A tyrosine on one of the target's helices is the landmark of this site, which also takes in proline- and glycine-bearing loops, short stretches of strand and several acidic side chains. The target is a polynucleotide kinase PNKP phosphatase domain-containing protein from Bradyrhizobium, possibly just one domain of it.

Target sequence: MTDCYVFDIDGTIADCSHRIHHIEKKDWRSFFAACGDDAPIPHIIGLAQDLYRSGRCVVYVSGRSDECSAETEGWLDTHKLPVGPIYMRKAGDHRPDNLVKGELLAKVVADGYRPIMAFDDRNQVVKMWRENGIPCAQVADGDF

Starting minibinder: MVTIEELAEALKTGDIEAVEAAVERYLRERGLPRIARMFKRQMKRHAGDEERLRRILRRYVHWNAR

Here is the predicted structure of the unmutated complex.
Amino acid sequence: MTDCYVFDIDGTIADCSHRIHHIEKKDWRSFFAACGDDAPIPHIIGLAQDLYRSGRCVVYVSGRSDECSAETEGWLDTHKLPVGPIYMRKAGDHRPDNLVKGELLAKVVADGYRPIMAFDDRNQVVKMWRENGIPCAQVADGDF
Amino acid sequence: MVTIEELAEALKTGDIEAVEAAVERYLRERGLPRIARMFKRQMKRHAGDEERLRRILRRYVHWNAR
Repeated sequence: MTDCYVFDIDGTIADCSHRIHHIEKKDWRSFFAACGDDAPIPHIIGLAQDLYRSGRCVVYVSGRSDECSAETEGWLDTHKLPVGPIYMRKAGDHRPDNLVKGELLAKVVADGYRPIMAFDDRNQVVKMWRENGIPCAQVADGDF
Repeated sequence: MVTIEELAEALKTGDIEAVEAAVERYLRERGLPRIARMFKRQMKRHAGDEERLRRILRRYVHWNAR
């Protein structure tokens, strides 16, 4: 098992506010399609960079649909996110974020990683991390 | 020790196995064994997906060249 630090993407390292109106209209397709244009959140990105530079593994666990996998990878590269594996929601999976990320956590563990801390913003997901015994820093108001 | 220039030259060959070995050695020689293990797991996770493997290799070479 290799220890890792887990970073959520939307609302944690990527500012998705420019596309939030799609969720308000329940247009998830448009929400995910605009993900390549998110502004970076520099202070959280800086933490991830410092962890990697110190020799720690960084892993990404996101509720984004894997339909936007290429855009997400490009975004991470453009904004200098550390190299690390990315775990994403399967296209067509419309379940709540906490259930999806709980299954993604199981895949992270099955791949030989041990999450020792997570960074996330959504209340339901923060609760999921903590219920699994993983300390979670809630990085923004995520009452949704 | 494997150098950044050697990683870049290996990447140009297109030989996935050769670049993988060079990247792993580079990381271990610089005291980054956890990153080297993660790198090898990513390569194994995407075995058979040549485009994905090449993208992973480019990410590691370019990140370490910065």

The 66-residue binder meets the target mainly through its third and fourth helices. Nothing here is measured: structures and outcomes alike are computed. Each mutant is compared with the parent sequence, meaning the best binder so far.

Q: What is the expected affinity change for the W63Y mutant?

A: A predicted increase, and W63Y is carried forward. On helix 4, the new tyrosine lies against target Tyr52, Lys80, Leu81, Pro82 and Val83, just as tryptophan does. The smaller ring may fit more comfortably, but the contacts alone do not explain the gain.

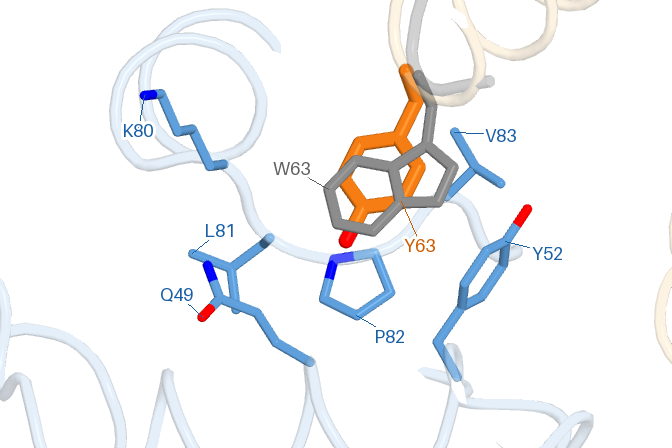
W63Y beside target Tyr52 and Lys80 to Val83, with the old side chain gray, the new one orange and target residues blue. Throughout, dashed lines are the polar contacts of just the one model drawn; the discussion ignores those that don't recur across predictions.

Q: Were the binder to carry Q42L, how would it fare?

A: Likely worse than the parent sequence. Both side chains reach from helix 3 to target Pro85, but with leucine, binder Met38 loses contact with target Gly84. The branched side chain may disturb neighboring packing.

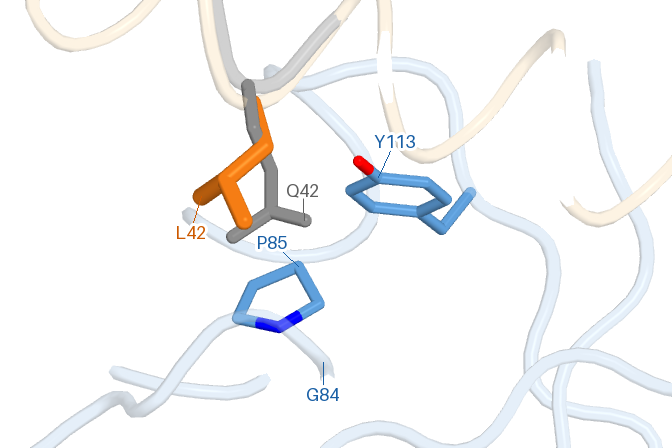
Q42L with target Gly84, Pro85 and Tyr113.

Q: Does the mutant with R37H, R55F and R66Y retain, exceed or fall short of the parent's predicted binding?

A: It is predicted to fall short. Binder position 37 only grazes target Thr2 either way. Phe55 on helix 4 trades a salt bridge to target Glu73 for simple packing, and the binder's terminal Tyr66 lets go of target Asp77 and Lys80. Lost charge pairing is a plausible cause, though no mutation is isolated.

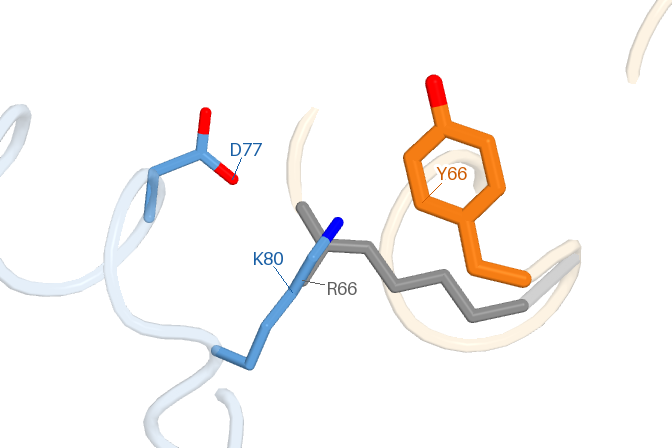
R66Y with target Asp77 and Lys80.

Q: What affinity change is expected from R45H?

A: None to speak of is predicted, so the parent stays. Arginine on helix 3 rests on target Tyr87 and pairs with Asp111, whereas histidine merely brushes Asp111. That salt bridge seems dispensable.

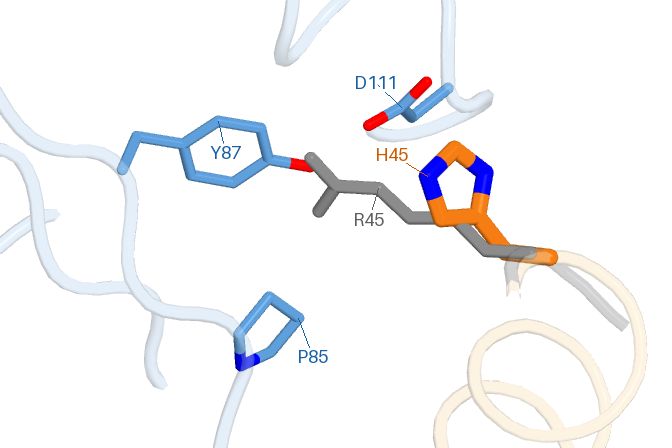
R45H with target Pro85, Tyr87 and Asp111.

Q: How would a binder carrying L27G fare?

A: Likely far worse than the parent sequence. Leu27 on helix 2 hardly reaches target Tyr52, yet with glycine, which makes no lasting contact, the binder docks differently. Glycine may loosen the helix and the packing that supports the binding face.

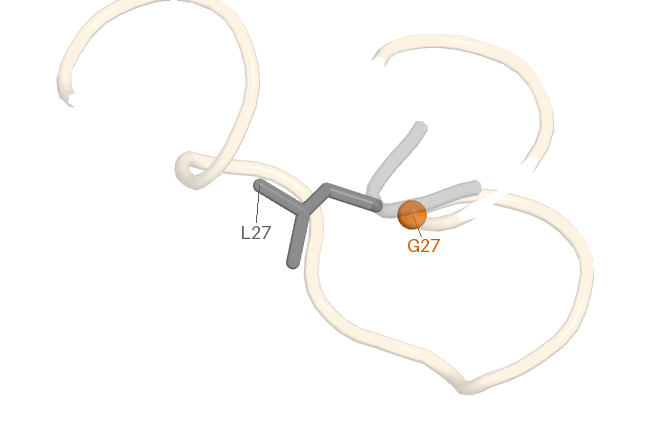
L27G, with the old binder laid onto the new pose and no target residue near enough to draw.

Q: Does I35A retain, exceed or fall short of the parent's modelled binding?

A: It falls short in the prediction. Ile35 on helix 3 covers target Tyr52 and Gly55, while alanine reaches only Tyr52, and binder Met38 loses target Gly84. New contacts, including a hydrogen bond from binder His62 to target Asp77, apparently cannot replace the missing bulk.

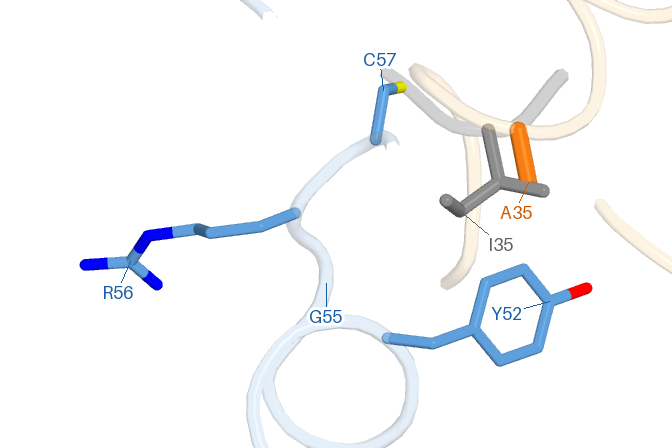
I35A with target Tyr52, Gly55, Arg56 and Cys57.

Q: What is the expected affinity change for R59E with Y63R?

A: A large predicted decrease, with no reliable docking arrangement. In the parent, Arg59 on helix 4 skims target Leu76, Pro82 and Val83, and binder Tyr63 covers a largely nonpolar patch. Glutamate near target Asp77 and arginine near target Lys80 could each be repelled, but their effects cannot be separated.

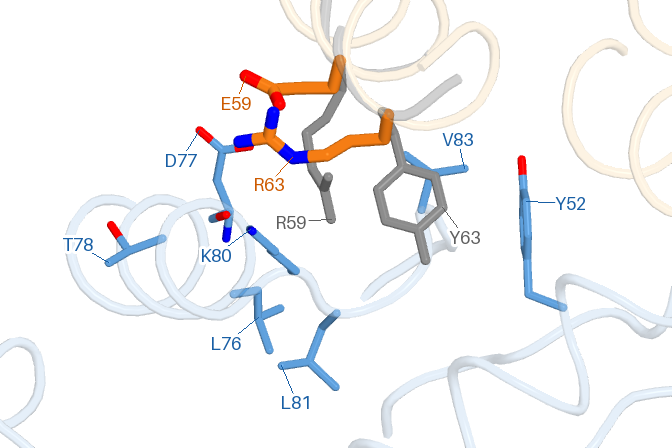
Y63R and R59E laid onto the earlier pose, with target Tyr52, Asp77, Lys80 and Val83.

Q: Were the binder to carry R55Y, N64M and R66Q, how would it fare?

A: Likely far worse, and its placement becomes uncertain. The parent's Arg55 and Arg66 form salt bridges with target Glu73 and Asp77, and its Asn64 hydrogen-bonds to target Tyr52. Replacing them together may leave helix 4 with too little polar anchoring.

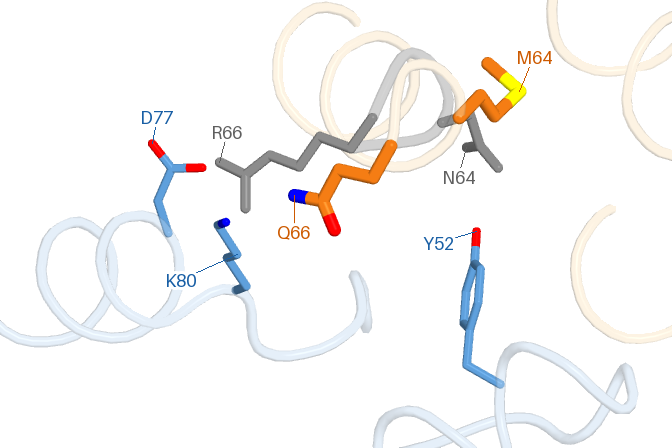
R66Q and N64M laid onto the earlier pose, with target Tyr52, Asp77 and Lys80.

Q: Does I35F with R59N match, exceed or fall short of the parent's computed binding?

A: It is computed to fall far short, without settling convincingly on the target. Phenylalanine may crowd the space isoleucine fills by target Tyr52 and Gly55, while asparagine lacks arginine's reach and charge. Either could be responsible.

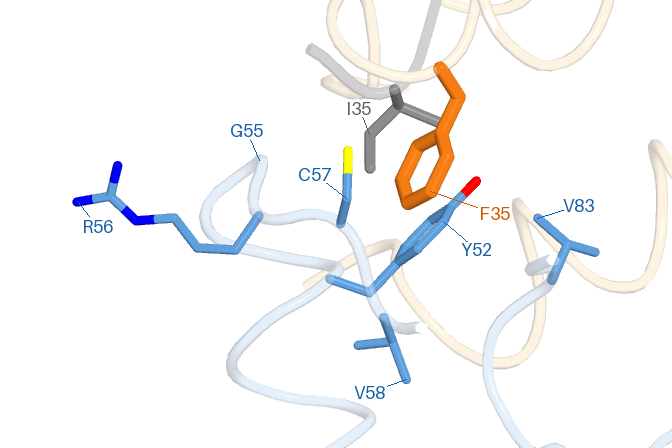
I35F laid onto the earlier pose, with target Tyr52, Gly55, Cys57 and Val83.

Q: What affinity change is expected from R34V with I35L?

A: Essentially none is predicted, and neither is kept. On helix 3, valine removes a positive charge near target Arg56, while leucine holds target Tyr52 and Gly55 and adds Cys57. An aliphatic side chain of isoleucine's size seems acceptable, at least in this pairing.

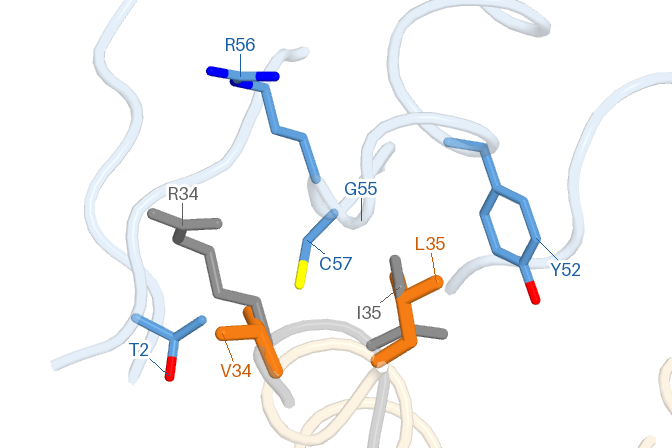
I35L and R34V with target Thr2, Tyr52, Gly55, Arg56 and Cys57.

Q: How would the binder fare with R34M alone?

A: Likely on par with the parent sequence, which stays. Methionine ends the like-charge encounter with target Arg56 and lightly touches Thr2, Asp3, Gly55 and Cys57. Relieving that repulsion appears insufficient by itself.

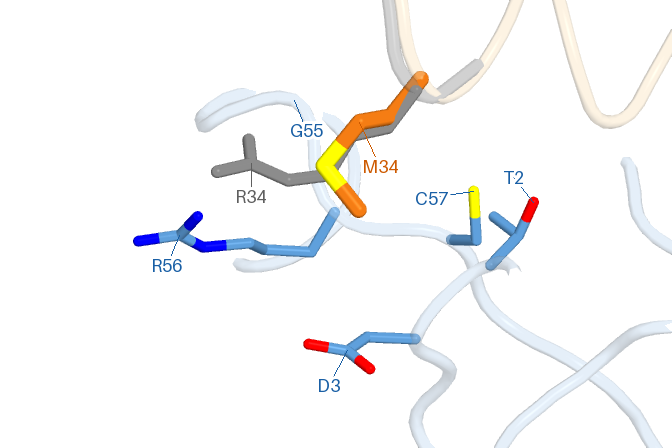
R34M with target Thr2, Asp3, Gly55, Arg56 and Cys57.

Q: Does R59H retain, exceed or fall short of the parent's predicted binding?

A: It is predicted to fall far short. Histidine packs against target Asp77 and Val83, whereas arginine makes only glancing contacts, so the contacts do not explain the loss. Arginine's charge may matter near the target's acidic helix.

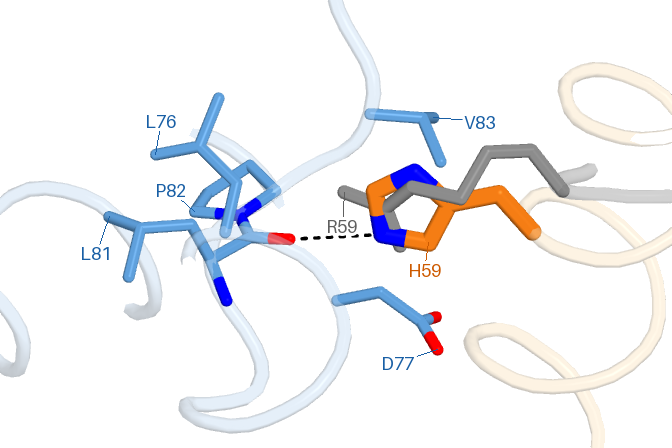
R59H with target Leu76, Asp77, Pro82 and Val83.

Q: What is the expected affinity change for R34N with R45K?

A: A predicted increase, and both join the parent sequence. Binder Asn34 removes the charge near target Arg56 and grazes Thr2, Gly55 and Cys57. Binder Lys45 leaves target Tyr87 but lies against Asp111, keeping the salt bridge. Earlier mutants at both positions are neutral, and neither mutation can take sole credit.

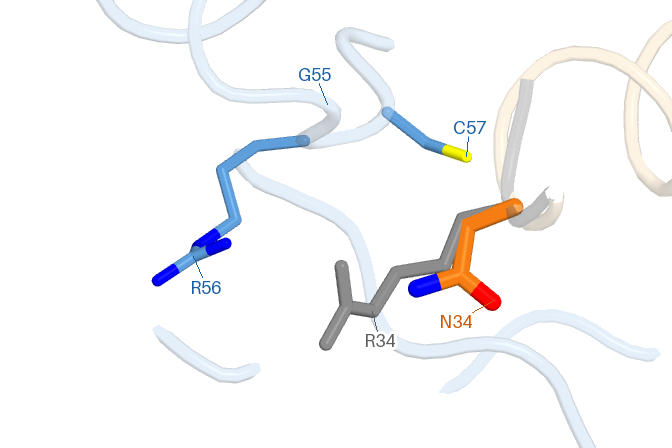
R34N with target Gly55, Arg56 and Cys57.

Q: Were the binder to carry L32M, F39V and R66Q, how would it fare?

A: Likely better, and all three are carried forward. In the loop before helix 3, methionine settles onto target Tyr52, Arg53 and Gly55, which leucine only skims. Binder position 39 has no stable target contact either way. Binder Gln66 exchanges the salt bridge with target Asp77 for a hydrogen bond to Lys80, and binder Asn64 gains packing on target Tyr52. Closer wrapping of that tyrosine may help, though the mutations are not tested separately.

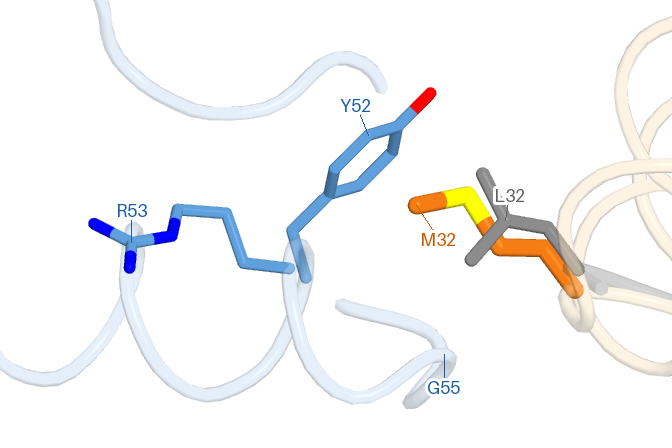
L32M with target Tyr52, Arg53 and Gly55.

Q: Does R41P retain, exceed or fall short of the parent's modelled binding?

A: It falls far short in the model. Binder Arg41 hydrogen-bonds to target Thr2 and lies across Gly112 and Tyr113. Proline scarcely reaches the target, and binder Lys45 loses its packing on target Asp111. Proline probably also distorts helix 3.

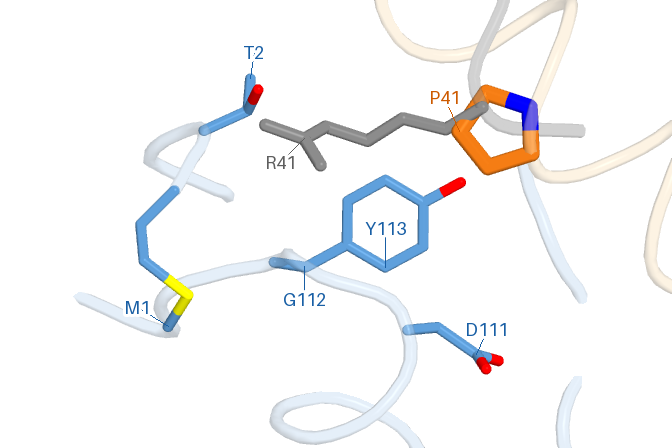
R41P with target Thr2, Asp111, Gly112 and Tyr113.

Q: What affinity change is expected from M32F, M38Q and Q66R?

A: A large predicted decrease. Binder Phe32 gains target Ser54 but loses Tyr52, and binder Arg66 finds no steady partner. Binder Gln38 keeps methionine's contacts with target Cys57, Pro85 and Tyr113 and adds a hydrogen bond to the Val58 backbone. Burying an amide in this nonpolar patch may be costly, but any of the mutations could contribute.

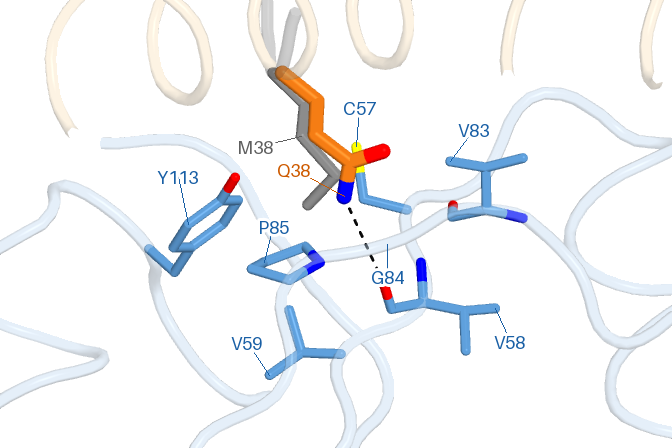
M38Q with target Cys57, Val58, Pro85 and Tyr113.

The best design carries L32M, R34N, F39V, R45K, W63Y and R66Q. It is predicted to bind far better than the start, through a confidently modelled interface.

Final sequence: MVTIEELAEALKTGDIEAVEAAVERYLRERGMPNIARMVKRQMKKHAGDEERLRRILRRYVHYNAQ

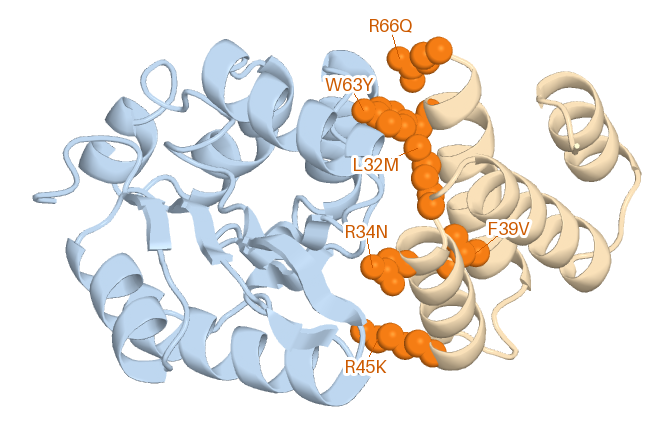
The final complex, with the target pale blue, the binder pale orange and side chains that differ from the start as orange spheres.

The predictions favor a binder that surrounds target Tyr52, with tyrosine at position 63, a medium-sized aliphatic residue at 35 and, less certainly, methionine at 32 and asparagine at 64. Binder Met38 and Gln42 cover target Pro85. Around this center, the favored design keeps arginine at 41 for target Thr2 and Tyr113, and at 55 and 59 for target Glu73 and Asp77. Binder positions 34 and 45 are more forgiving, with asparagine and lysine favored as a pair, while glutamine at 66 offers a hydrogen bond to target Lys80.

The predictions disfavor glycine at binder position 27, alanine at 35, proline at 41, leucine at 42 and histidine at 59, as well as stripping several polar contacts at once from helix 4 and its tail.